# Exploring side-chain replacements in a minibinder

The target is a DUF1279 domain-containing protein from Mycena.

Target sequence: MSDPDPAAKNSGITSFQLPPDGLVTTALLWSVIPYGAFVSPAAGSPFLPATQFLHSYVSFKSFKWAFSIMVGLHALESLYTMSLCIKYKASLKTTLAYVATTFFVGLPTWRDLRKRARAQSVIKSD

Starting binder: EEEEEEEEEEELEELMDLLAIFEIYFKLFFVLIIFPPLGDDPDGKKLLEFAVKELMKEMEDVMEDMEEEMEEEEEEE

The predicted pose of the binder on its target:
Amino acid sequence: MSDPDPAAKNSGITSFQLPPDGLVTTALLWSVIPYGAFVSPAAGSPFLPATQFLHSYVSFKSFKWAFSIMVGLHALESLYTMSLCIKYKASLKTTLAYVATTFFVGLPTWRDLRKRARAQSVIKSD
Amino acid sequence: EEEEEEEEEEELEELMDLLAIFEIYFKLFFVLIIFPPLGDDPDGKKLLEFAVKELMKEMEDVMEDMEEEMEEEEEEE
């Protein structure tokens, strides 16, 4: 008889863990893409030369597309993270931390969460 | 019913792996192709190089996850 232990399957993700990687990439993308998409400094601003240089290379339209794609991808990933947290009975605090971090960081966060969830769902006996 | 939920979960996991690959390529595209002017500054260049290292690590991790998932599917017995 190998009845799966409901407590083991309902054993929760008990704490939030920051992903080991992805933070530098996150900082870069969330600095440059929103800046390129939405910042139009006035004449005389110290930001105007940097903005003009950036847009000589990548248009406002391209940055707006990149911003939309980034936000859309991370929003979908946040929903996945939410579903994992619900399935594995994370506390409200832990759930909010993971969902918020996934929205900004993306892949590394939900991958780490999924790996932790898989490790907890496996009952090692073989 | 439980088998349907397990199959749906496996399909979702595979979809998320594909989404992850797309996300990594999207981020690499911007780091390597759209942001090169940032590399003219030595501090910007170091930031870009570190971001590329992070993205390559993420790709390795996704490939490892996919390999593990494929091994699990092969163990049908």

All structures and binding outcomes here are computed predictions, not laboratory measurements.

## Round 1

Relative to the starting sequence, changing binder Asp17 to Tyr and Asp61 to Glu leaves predicted binding about the same. Tyr17 trades a salt bridge with target Arg114 for contact with target Trp110. The longer Glu61 keeps the bridge to target Arg111 and adds a backbone hydrogen bond, but approaches the target's negative Asp21. These effects may cancel, and neither replacement is kept.

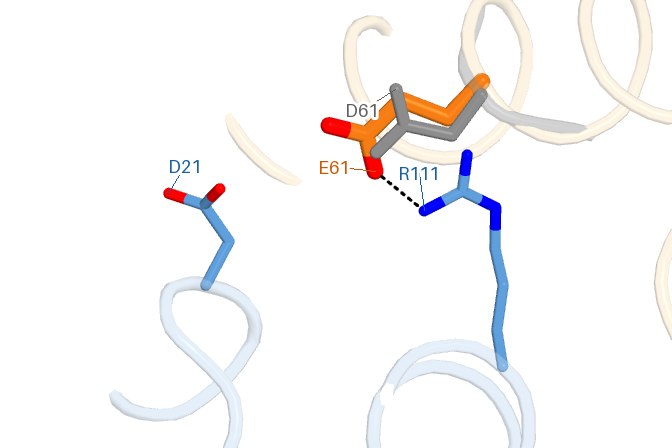
Asp61 to Glu, with the old side chain gray, the new one orange, and target Asp21 and Arg111 blue. Dashes in these pictures mark polar contacts in a single prediction; only those that persist from model to model count as bonds in the text.

## Round 2

If Lys27 to Ile and Glu64 to Asp are made, binding is expected to be poorer, so the parent sequence stays. Ile27 still touches target Leu29 but lacks the amine that hydrogen-bonds to the target's Val105 backbone. Binder Glu23 also loses its hold on target Leu107. Position 64 hardly reaches the target, making the missing lysine the likelier cause.

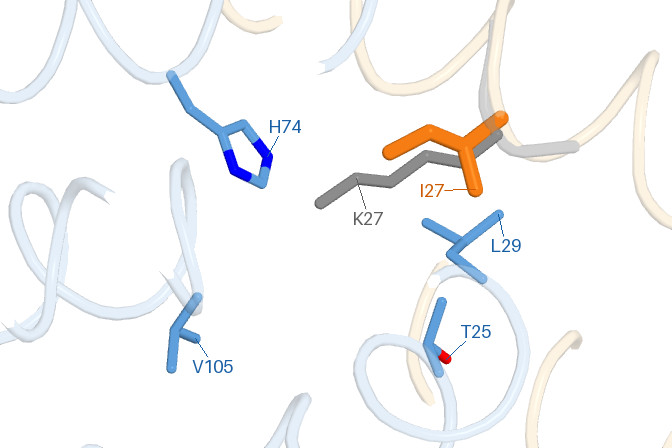
Lys27 to Ile, with target Thr25, Leu29, His74 and Val105.

## Round 3

When Asp17 to His and Phe30 to Tyr are introduced, the modelled complex is about as tight as before. His17 reaches target Arg114 with a hydrogen bond instead of a salt bridge. Tyr30 lies against target Ile33 and Ala66 as phenylalanine does, with no evident benefit from its hydroxyl. Neither is kept.

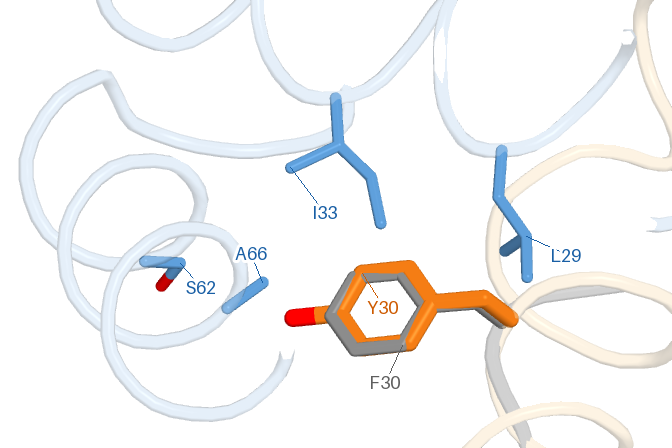
Phe30 to Tyr, with target Leu29, Ile33, Ser62 and Ala66.

## Round 4

The variant with Glu1 to Ser and Asp61 to Glu gains predicted affinity and becomes the parent sequence. Glu61 again adds a backbone hydrogen bond with target Arg111, while position 1 has no lasting contact in either form. Since Glu61 brings no net gain alongside Tyr17 in round 1, the credit cannot be assigned.

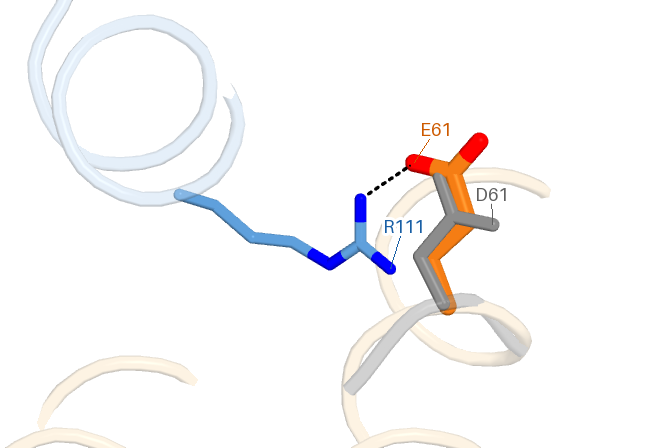
Asp61 to Glu, with target Arg111.

## Round 5

Relative to the parent sequence, Met16 to Ile, Glu54 to His, Leu55 to His and Asp65 to Trp make the predicted interaction far weaker, and are discarded. His54 loses the glutamate's hydrogen bonds to the target backbone from Gly22 to Thr25, where a helix begins, and His55 only grazes target Thr25. Trp65 forfeits salt bridges with target Arg111 and Arg114. Ile16 keeps its partners, so the damage probably lies in the binder's second helix.

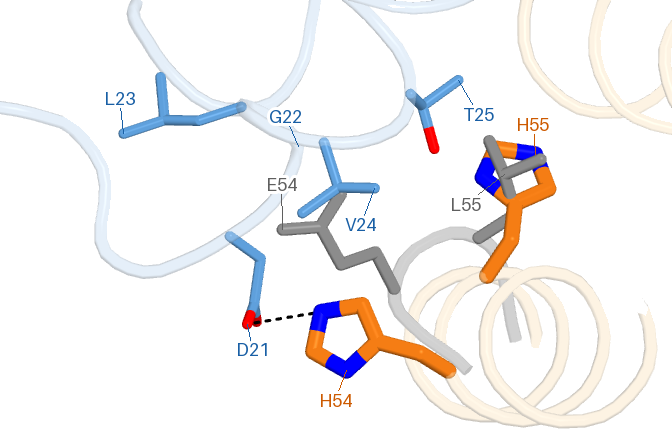
Glu54 to His and Leu55 to His, with target Asp21 through Thr25.

## Round 6

If Glu13 to Asp, Ile24 to Val, Phe30 to Met and Glu61 to Lys are made, binding is expected to be better, and this becomes the parent sequence. Asp13 adds hydrogen bonds with target Tyr80 and Arg114. Lys61 turns repulsion from target Asp21 into a salt bridge, although it sits near the target's positive Arg111. Flexible Met30 keeps contact with target Ile33, Phe63 and Ala66, while Val24 recedes from target Leu107. The new polar contacts may explain the gain, but no replacement is tested alone.

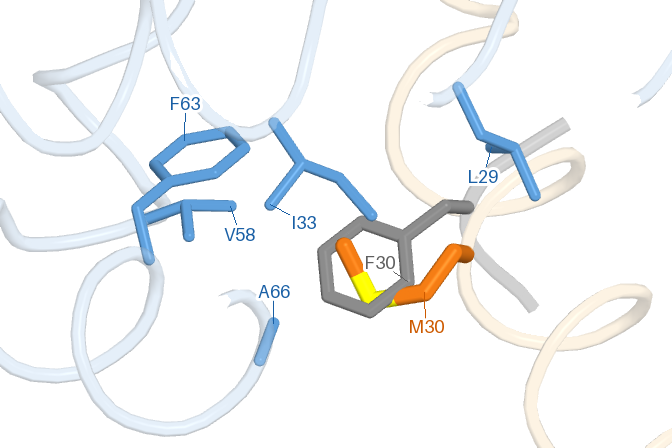
Phe30 to Met, with target Leu29, Ile33, Val58, Phe63 and Ala66.

## Round 7

When Glu9 to Asp, Met16 to Val, Lys27 to Tyr and Leu48 to Ser are introduced, the modelled complex is far weaker, and none is kept. Asp9 still pairs with target Lys87, but the smaller Val16 and Ser48 lose target Glu77 and Leu28, respectively. Tyr27 bonds to target His74, yet the binder's hydrogen bonds to the target's Val105 and Leu107 backbone vanish. This echoes round 2, suggesting that lysine suits this spot.

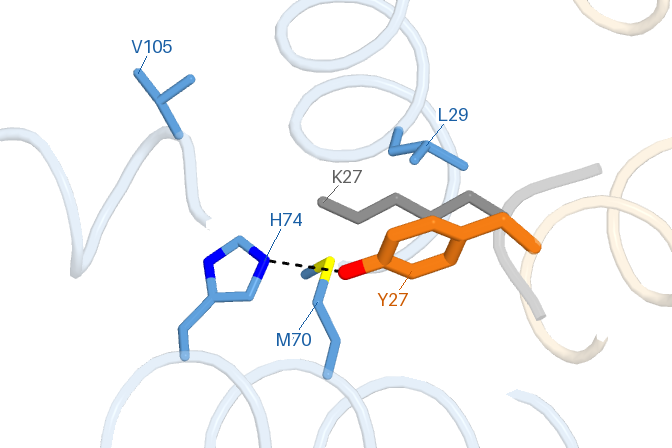
Lys27 to Tyr, with target Leu29, Met70, His74 and Val105.

## Round 8

The variant with Asp13 to Glu, Glu23 to Lys, Leu47 to Ile and Phe50 to Tyr shows a large loss of predicted affinity and is dropped. Lys23 gains a salt bridge with target Glu77 but abandons target Leu107, and binder Lys27 loses its hydrogen bonds, perhaps repelled by the new positive charge. Glu13 loses the bond to target Tyr80, while positions 47 and 50 keep their partners.

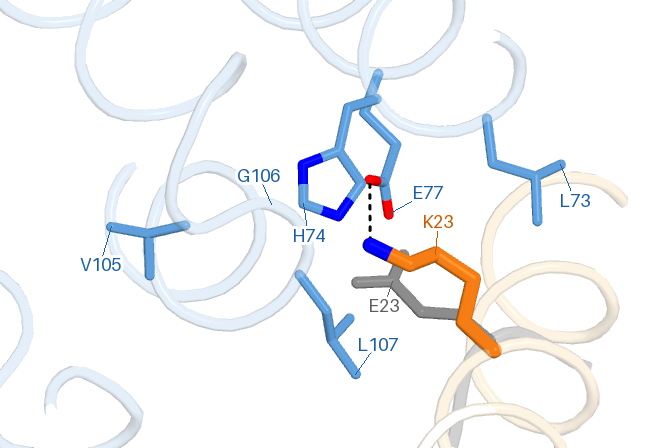
Glu23 to Lys, with target Leu73, His74, Glu77 and Leu107.

## Round 9

Relative to the parent sequence, Phe35 to Leu and Glu54 to Ser make the predicted interaction neither clearly stronger nor weaker, and are not retained. Position 35 has no persistent contact either way. Ser54 gives up the hydrogen bonds to target Gly22 through Thr25. Less repulsion from target Asp21 might compensate, but the contacts do not fully explain this tolerance.

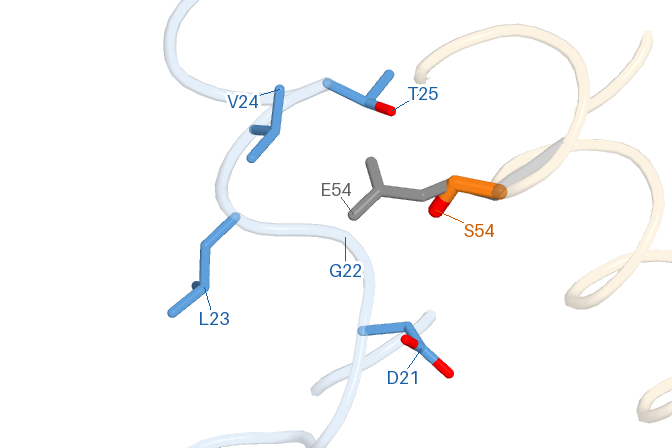
Glu54 to Ser, with target Asp21 through Thr25.

## Round 10

If Phe22 to Tyr, Pro36 to Ser, Leu55 to His and Lys61 to Ala are made, binding is expected to be poorer, so the parent sequence stays. Tyr22 loses target Ile69, and Ser36, in the binder's loop, loses target Phe53. His55 still meets target Thr25, but Ala61 cannot form a salt bridge with target Asp21. Both nonpolar and charged losses may contribute.

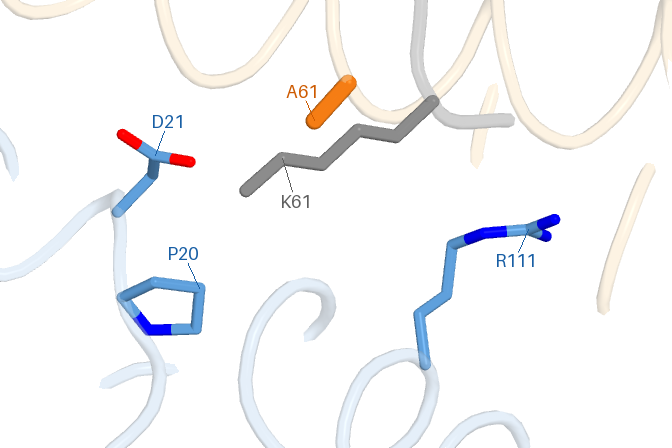
Lys61 to Ala, with target Pro20, Asp21 and Arg111.

## Round 11

When Ala20 to Val, Pro37 to Gly, Leu55 to Asp and Glu58 to Leu are introduced, the modelled complex is far weaker, and none is kept. Val20 and Leu58 retain their contacts around target Leu107. Gly37 largely releases target Phe53 and Leu54 and may loosen the loop. Asp55 gains a hydrogen bond to target Thr25, perhaps too little to pay for placing a charge where leucine sat.

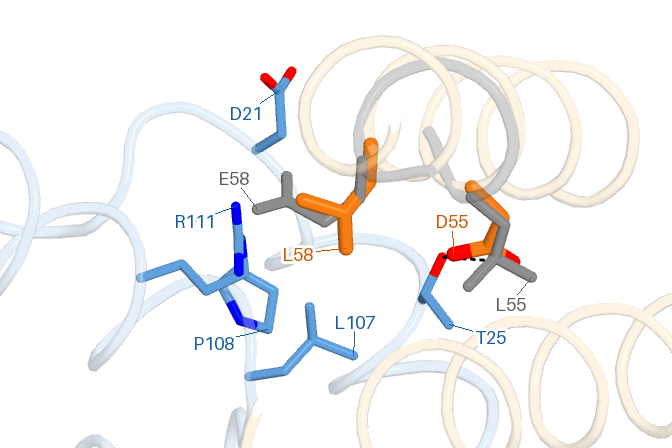
Glu58 to Leu and Leu55 to Asp, with target Thr25, Leu107 and Pro108.

## Round 12

The variant with Asp17 to Phe, Ala20 to Gly, Glu54 to Ser and Lys61 to Glu loses predicted affinity and is dropped. Phe17 and Ser54 shed polar contacts whose loss is tolerated in rounds 1 and 9, which casts suspicion on the others. Gly20 only brushes target Leu107 and Trp110 and may destabilize its helix, while Glu61 pairs with target Arg111 but repels target Asp21.

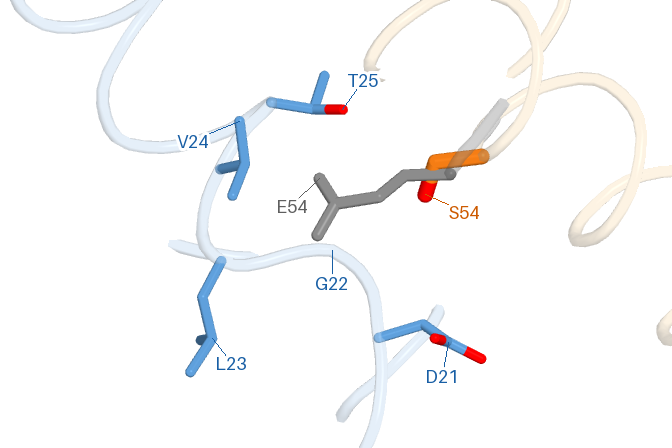
Glu54 to Ser, with target Asp21 through Thr25.

## Round 13

Relative to the parent sequence, Lys61 to Glu and Glu69 to Leu make the predicted interaction weaker, and are discarded. Position 61 again switches its salt bridge from target Asp21 to target Arg111, and uncharged Leu69 loses the bridge to target Arg118. Either could be responsible.

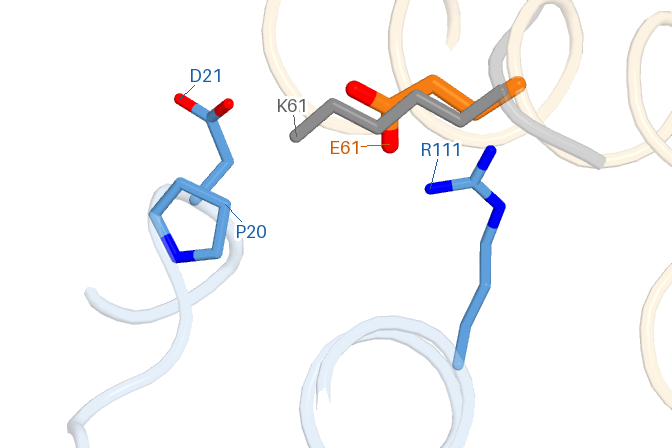
Lys61 to Glu, with target Pro20, Asp21 and Arg111.

## Round 14

If Ala51 to Lys and Glu54 to Met are made, binding is expected to be far poorer, so neither is kept. Lys51 still hydrogen-bonds to target Thr25 but loses alanine's close fit against it, and Met54 makes no stable contact. Since serine is tolerated at 54, lost hydrogen bonds alone seem insufficient, and the long side chains may fit poorly here.

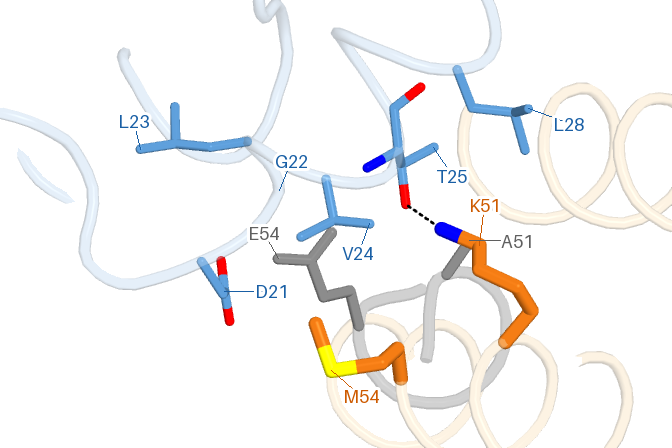
Glu54 to Met and Ala51 to Lys, with target Asp21 through Thr25 and Leu28.

## Round 15

When Val24 to Ile, Phe26 to Trp, Lys61 to Glu and Glu68 to Arg are introduced, the modelled complex is weaker, and the parent sequence stays. Ile24 regains target Leu107, and Trp26 keeps target Ala66, Ile69 and Met70. The charge reversals look more costly: Arg68 loses target Lys115, and Glu61 takes over that salt bridge while giving up the one to target Asp21.

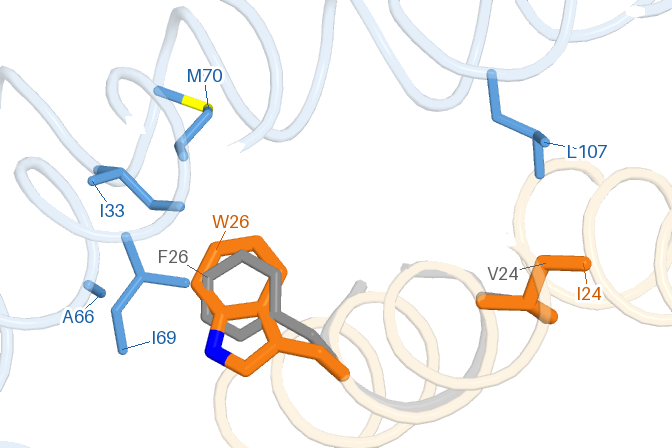
Phe26 to Trp and Val24 to Ile, with target Ala66, Ile69, Met70 and Leu107.

## Round 16

The variant with Val31 to Thr and Val62 to Ala shows a large loss of predicted affinity and is dropped. Ala62 scarcely reaches target Leu107, which binder Glu58 also loses. Position 31 only skims the target in either form. These modest changes hardly explain so large a loss, though the valines may also support the binder's own fold.

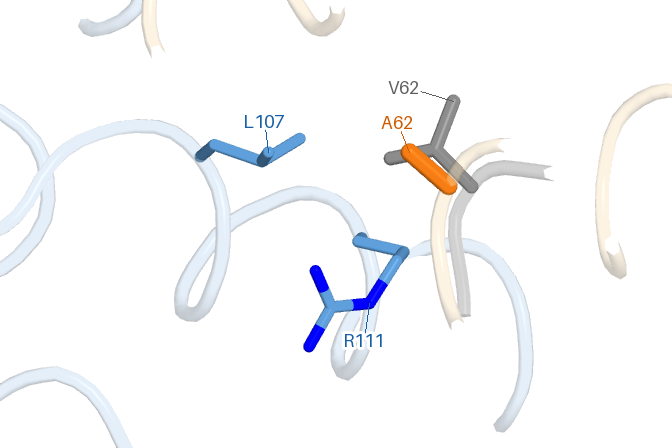
Val62 to Ala, with target Leu107 and Arg111.

## What the predictions favor

The best design comes from round 6, and its confidently modelled interface is predicted to bind far better than the start. It carries Glu1 to Ser, Glu13 to Asp, Ile24 to Val, Phe30 to Met and Asp61 to Lys.

Final binder: SEEEEEEEEEELDELMDLLAIFEVYFKLFMVLIIFPPLGDDPDGKKLLEFAVKELMKEMEKVMEDMEEEMEEEEEEE

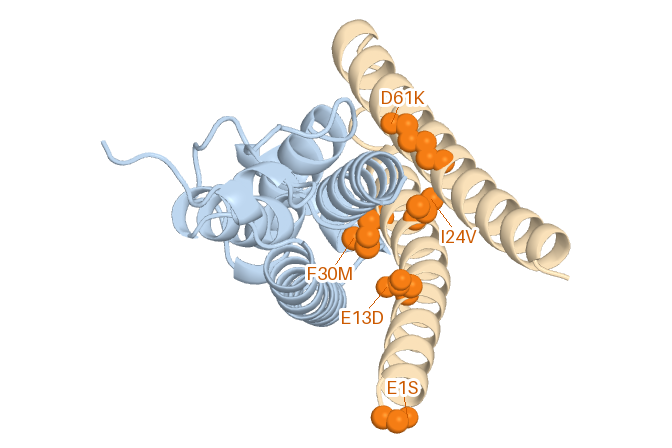
The final complex, with the target pale blue, the binder pale orange and the changed side chains as orange spheres.

The predictions favor a nonpolar face on the binder's first helix, with Met16, Leu19, Phe22, Phe26 and Met30 following the target from Phe63 to Tyr80. Binder Ala20 and Val62 meet target Leu107, the loop prolines 36 and 37 cover target Phe53, and binder Leu48, Ala51 and Leu55 sit against target Leu28 or Thr25. Binder Glu23 and Lys27 add hydrogen bonds to the target backbone.

They also favor acidic side chains at binder positions 13, 65, 68 and 69, facing the target's basic stretch from Arg111 to Arg118, and lysine at 61 beside target Asp21. Position 54 accepts glutamate or serine, and 17 appears permissive.

Because the replacements come in groups, individual warnings remain inferences. The predictions argue against replacing Glu23 or Lys27, putting lysine at 51 or histidine or methionine at 54, making 55 polar, removing the loop prolines, and shrinking the nonpolar side chains at 16, 20, 48 or 62.